Researcher: This site mixes greasy and charged side chains, with tryptophan and leucines beside lysines and a glutamate. How does a minibinder cover the nonpolar surface while accommodating the charges? The target is a Cro/CI family transcriptional regulator from Enterobacterales.

Target sequence: MLKKTVINYFGGTVATAKVLNVSKSTVSLWEEVIPWKYALLIEKLTQKKLMLDVNLYQNKTIRTLKNNSI

Starting binder: SKEAKKALKKYKNKFKEVFKKSPGTEESAKEHVQIAKDAYNYFKKNFPEKKRLIQKLEVMKNQLKQEEEDFKKTGKEPGFTEEDADLFDLLL

Computed backbone of the complex, before any changes:
Amino acid sequence: MLKKTVINYFGGTVATAKVLNVSKSTVSLWEEVIPWKYALLIEKLTQKKLMLDVNLYQNKTIRTLKNNSI
Amino acid sequence: SKEAKKALKKYKNKFKEVFKKSPGTEESAKEHVQIAKDAYNYFKKNFPEKKRLIQKLEVMKNQLKQEEEDFKKTGKEPGFTEEDADLFDLLL
């Protein structure tokens, strides 16, 4: 779930923080991909209008092995 | 179903008990990963029709495994709180 998608859906950083009942700084400090725990919460809150994309949360070690196996 | 909800509550309680016993340790991180794996395997076997639940459990187990690996390599503690057991309530 991309930070940009979430912020656009809720109408800004402050609005997003209010919906999630967290500080504005908590939302501001998110990287491009939001923490998986917030992605689960937002999927439930939005009734799947925003969905957690499994591919964004793949284990780095598993992805490395997959790329090297033929 | 009531059986699926009961099973999720059991895994939630296991997750909570690990946090109370040894928060922020490599051992607790390993135990959390194992609980998430056990839940994933249980629901995949016994409730294969609950596809979205199984996908969310897959994400949970993979993310917890990544946090365990990061802890081993860098000493960066997993960002778990007691409230993280409530994530099991978001799976339904």

Modeller: It approaches mainly with its third and fourth helices. All the structures and binding outcomes here are computed predictions, with none measured. Each trial is compared with the reference, the best design so far.

Researcher: What happens with M60I+L64F+D89Q?

Modeller: The combination is predicted to be tolerated. On helix 3, both replacements still lie against target Trp36, and Ile60 also reaches target Leu40, though binder Val59 loses target Tyr57. Position 89 gives up only a marginal contact. The tryptophan seems to accept different hydrophobic neighbours. The starting design remains the reference.

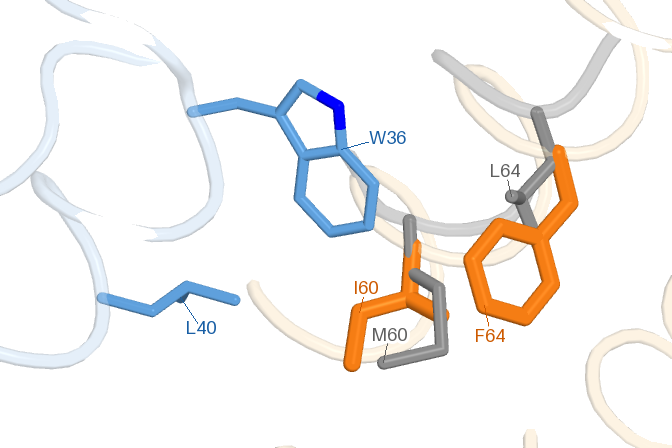
M60I and L64F beside target Trp36 and Leu40, with old side chains gray, new ones orange and target residues blue. Only one of the repeated predictions is pictured each time, with dashes for its possible hydrogen bonds; some don't hold up in repeat predictions, and the text doesn't count them.

Researcher: And K51S+R52Y?

Modeller: Predicted affinity hardly moves. Binder Arg52, on helix 3, forms a salt bridge with target Glu43, rests on Met51 and hydrogen-bonds to the target's Leu52 backbone. Tyrosine keeps all three partners, replacing the salt bridge with a hydrogen bond, so charge appears dispensable here. Position 51 makes no lasting contact either way.

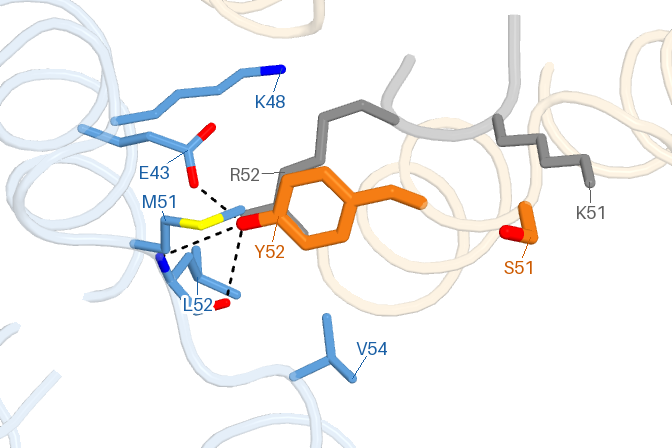
R52Y and K51S near target Glu43, Met51 and Leu52.

Researcher: What about R52M+V59K+M60V?

Modeller: These are predicted to be severely damaging, and no reliable binding arrangement emerges. Methionine cannot supply Arg52's hydrogen bonds, and Lys59 puts a charge where valine nestled among target Leu52, Val54 and Tyr57. Either could matter, as could the shorter side chain at 60, which faced target Trp36.

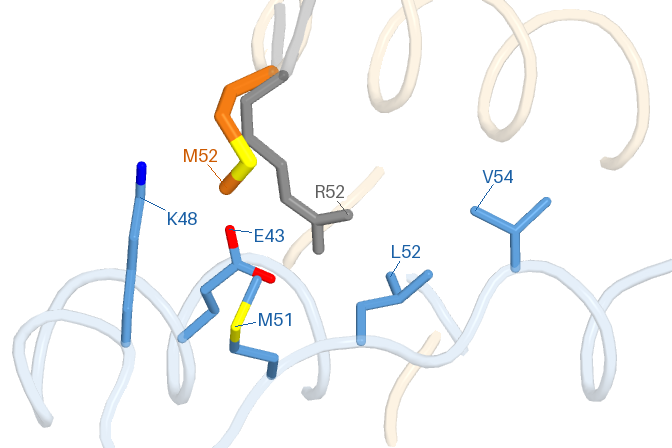
R52M, overlaid on the earlier pose, near target Glu43, Met51 and Leu52.

Researcher: How does E67A+L87R fare?

Modeller: The modelled interaction gets weaker. Ala67 loses the glutamate's hydrogen bond to target Trp36. On helix 4, Leu87 touched both Trp36 and Lys37 of the target, whereas arginine touches only the lysine, a like charge. Uncovering the tryptophan may be the cost, but the two mutations share the result.

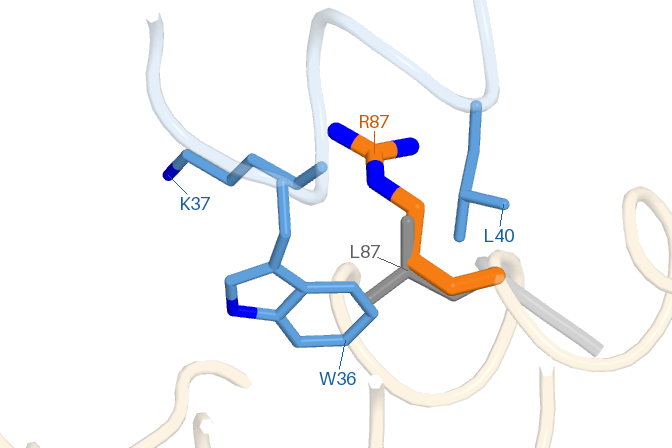
L87R with target Trp36, Lys37 and Leu40.

Researcher: L87I alone?

Modeller: It is predicted to be tolerated. Isoleucine, similar in size and equally nonpolar, keeps target Trp36 and Lys37 and adds Leu40. The extra contact brings no clear benefit, so the reference keeps leucine.

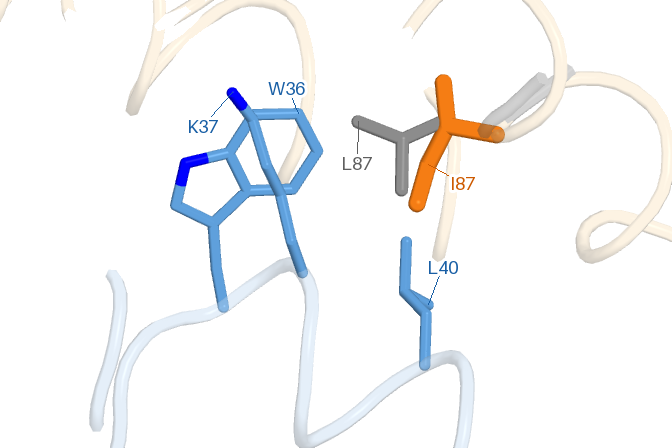
L87I with target Trp36, Lys37 and Leu40.

Researcher: What does the charge reversal E67K do?

Modeller: Expected affinity stays about level. The hydrogen bond to target Trp36 disappears, and the new lysine sits near target Lys37, which loses its bond to binder Gly79 and its packing with binder Asp84. That looks unfavourable, yet these contacts apparently contribute little.

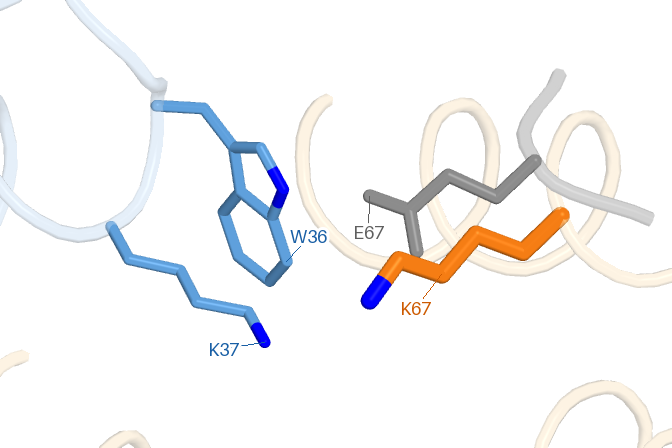
E67K near target Trp36 and Lys37.

Researcher: And L87F?

Modeller: This mutation is expected to reduce affinity. Phenylalanine keeps target Lys37 but loses Trp36, and the Gly79 backbone bond goes too. Since leucine and isoleucine both reach the tryptophan, I infer that the rigid ring fits this space poorly, despite being hydrophobic.

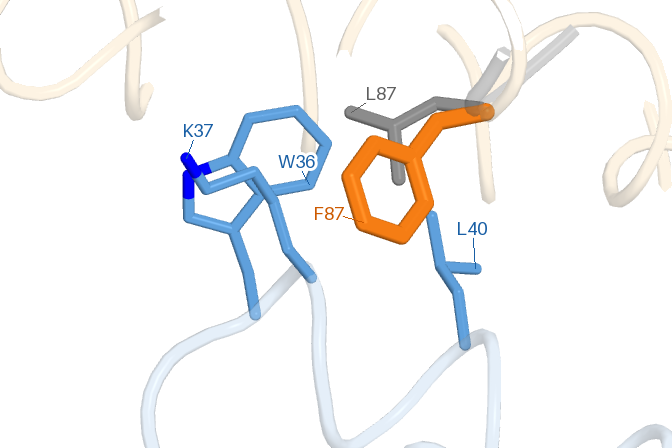
L87F with target Trp36, Lys37 and Leu40.

Researcher: What comes of K56N+F80E?

Modeller: The modelled interaction is essentially unchanged. Asn56 on helix 3 still leans on target Leu40 and substitutes a hydrogen bond for the salt bridge to Glu43. In the binder's loop, Glu80 only grazes target Lys37, which phenylalanine packed against. A neutral donor may suffice at 56.

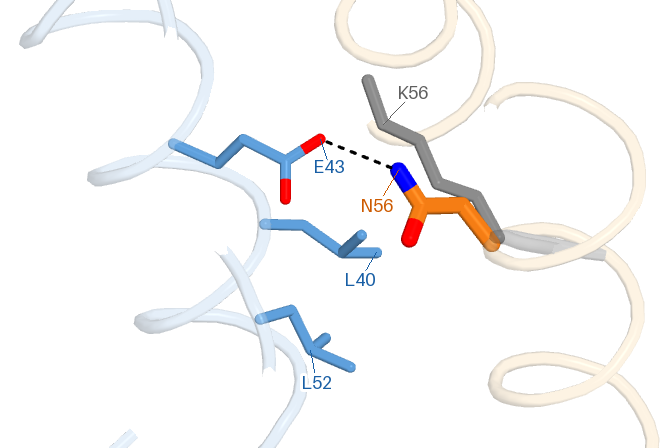
K56N near target Leu40, Glu43 and Leu52.

Researcher: R52K keeps the positive charge. What is the outcome?

Modeller: It is predicted to be damaging. Lysine retains target Met51 but loses both Glu43 and the Leu52 backbone, while binder Val59 slips off that leucine. Arginine and tyrosine each bridge the two polar partners, suggesting that reach and hydrogen-bond geometry count for more than charge.

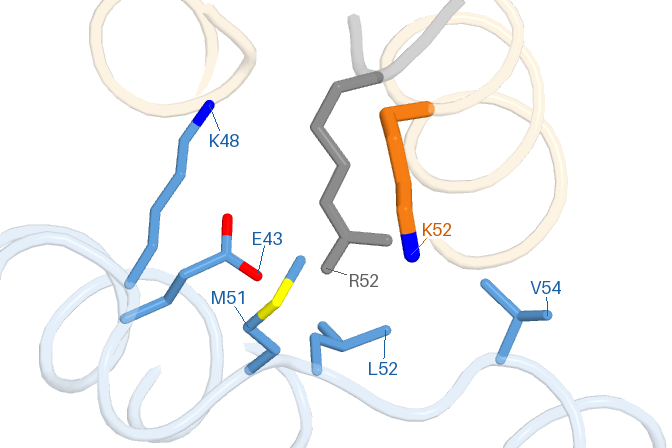
R52K near target Glu43, Met51 and Leu52.

Researcher: What about D84T?

Modeller: Threonine is predicted to be tolerated. Asp84 on helix 4 packs against target Lys37 and pairs with its charge, while threonine offers it a hydrogen bond. A neutral polar partner seems enough. The reference is still the starting design.

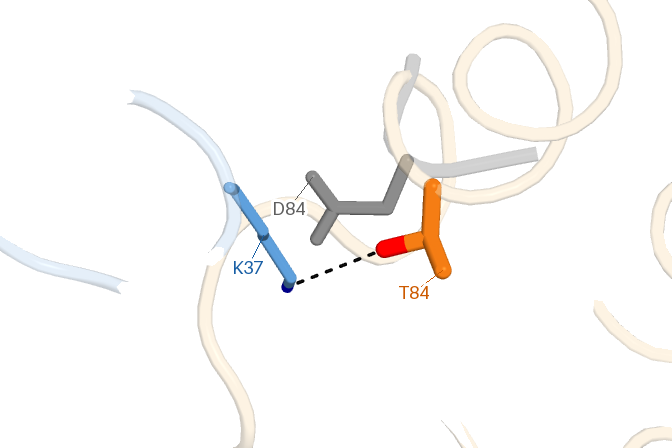
D84T beside target Lys37.

Researcher: How about D70E+L90Y?

Modeller: The pair is expected to enhance affinity and becomes the reference. Position 70 stays clear of the target. Tyr90 on helix 4 meets the same target residues as leucine did: Leu40, Leu41 and Lys44. Its broad ring may cover the leucines and the lysine's hydrocarbon stem better, though its contribution is not isolated. Elsewhere, binder Lys56 gains packing on target Glu43, and the Gly79 bond is lost.

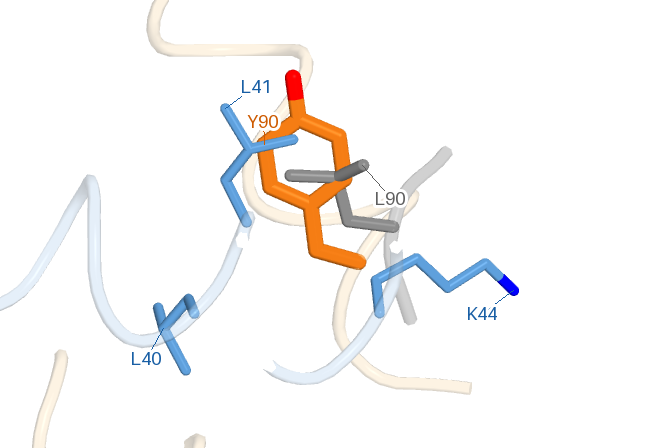
L90Y against target Leu40, Leu41 and Lys44.

Researcher: On that reference, E58L+Q63L+L87A?

Modeller: The modelled interaction weakens. Leu63 on helix 3 keeps target Trp36 and reaches Ile62, but cannot make glutamine's hydrogen bond to the Tyr57 backbone. Ala87 holds target Trp36 but loses Lys37, and position 58 remains out of contact. The binder shifts, gaining contacts near its tail while losing some along helix 3. No single mutation can be blamed.

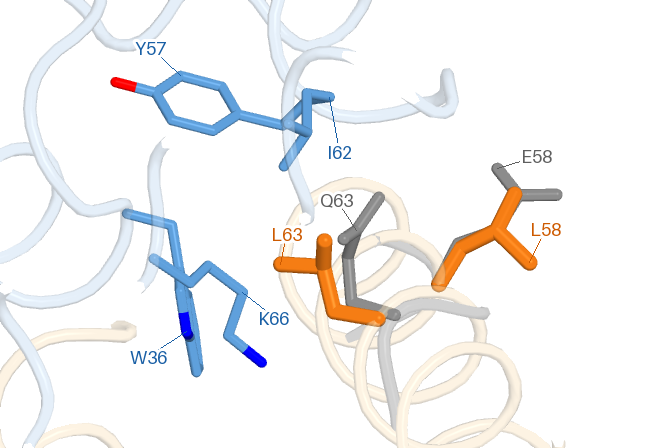
Q63L and E58L, with the old binder overlaid on the new pose, near target Trp36, Tyr57 and Ile62.

Researcher: And Q55M+Y90Q?

Modeller: Together they are expected to reduce affinity sharply. Met55 on helix 3 settles more firmly on target Val54, Gln90 keeps all three of tyrosine's partners, and the binder's tail gains contacts, so the contacts do not explain the drop. Possibly a polar amide suits the target's leucines less well than leucine or tyrosine does, but Met55 could contribute.

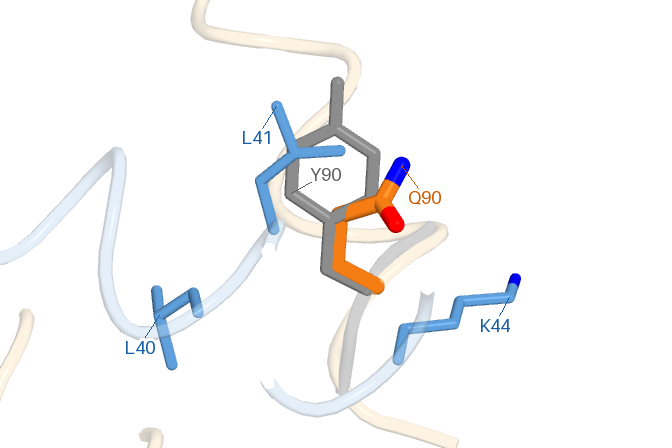
Y90Q against target Leu40, Leu41 and Lys44.

Researcher: What does Q66L do?

Modeller: Its predicted effect is neutral. Gln66 on helix 3 has no stable partner, while leucine reaches target Asn59, Lys60 and Thr61, and binder Leu91 picks up target Leu40. The stretch beside Leu66 is polar and may offer it little reward. The mutation is not kept.

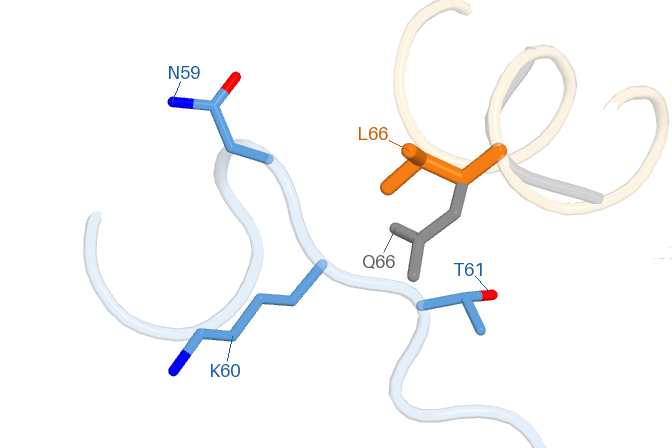
Q66L, with the old binder overlaid on the new pose, near target Asn59, Lys60 and Thr61.

Researcher: F71A?

Modeller: Removing the ring is predicted to be tolerated. Neither residue at this helix 3 position engages the target, which fits the lack of change. The reference stays as it is.

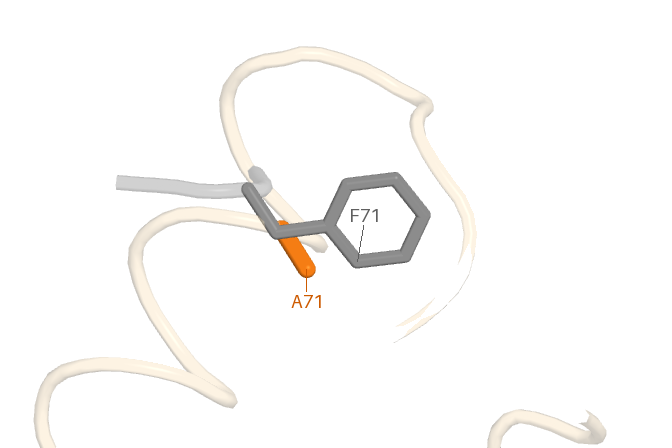
F71A, with no target residue close enough to draw.

Researcher: And F71A+G79I+L92Q?

Modeller: The modelled interaction gets stronger, and all three carry forward. Position 79 in the loop only brushes target Lys37, before and after, as terminal position 92 does target Lys44. Binder Leu91 gains target Leu40, but it also did so in trials with no improvement. Since F71A alone is neutral, the other mutations or the combination presumably matter, for reasons the contacts leave unclear.

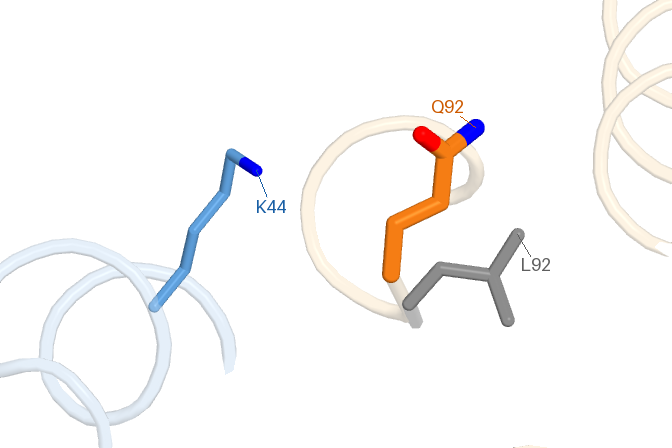
L92Q near target Lys44.

Researcher: What about G24Y?

Modeller: It is predicted to be advantageous and joins the reference. This loop position makes no steady target contact as glycine or tyrosine. Binder Glu67 gains a salt bridge with target Lys37, so the effect may be indirect, through a small adjustment of the binder.

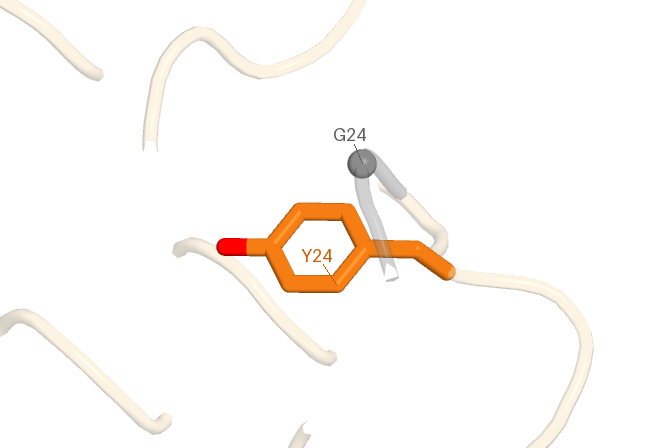
G24Y, with the old binder overlaid on the new pose and no target residue close enough to draw.

Researcher: How does R52G+Q63N+L87V fare?

Modeller: It is predicted to be highly damaging, leaving no dependable model of the complex. All three shorten interface side chains. Glycine removes the link to target Glu43, Met51 and Leu52, asparagine may fall short of the Tyr57 backbone, and valine offers Trp36 and Lys37 less surface. Their separate costs are unknown.

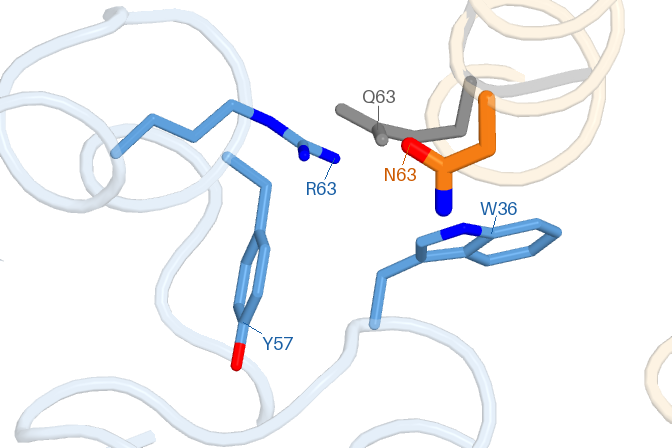
Q63N, overlaid on the earlier pose, near target Trp36, Tyr57 and Arg63.

Researcher: Which design is best overall?

Modeller: The one carrying G24Y+D70E+F71A+G79I+L90Y+L92Q. Its interface is confidently modelled, and its predicted binding is far better than the starting design's.

Final binder: SKEAKKALKKYKNKFKEVFKKSPYTEESAKEHVQIAKDAYNYFKKNFPEKKRLIQKLEVMKNQLKQEEEEAKKTGKEPIFTEEDADLFDYLQ

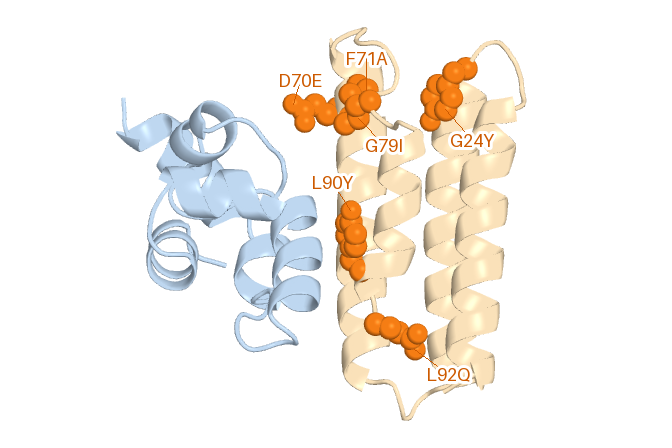
The final complex, with the target pale blue, the binder pale orange and side chains that differ from the start as orange spheres.

Researcher: What does this target want from a binder?

Modeller: The predictions favour nonpolar cover for target Trp36 from binder positions 60, 64 and 87, with leucine or isoleucine at 87. They favour a broad side chain such as Tyr90 over target Leu40, Leu41 and Lys44. Position 52 needs a long hydrogen-bonding side chain, arginine or tyrosine, that reaches both target Glu43 and the Leu52 backbone. Binder Val59 and Gln63 are worth keeping, although they were only changed in combinations.

Charge is more negotiable at binder positions 56, 67 and 84, and positions away from the interface can still matter. The predictions argue against lysine at 52, phenylalanine at 87 and shortening several interface side chains at once. Less certainly, they disfavour lysine at 59, arginine at 87 and glutamine at 90. Extra contacts alone are no guarantee of stronger predicted binding.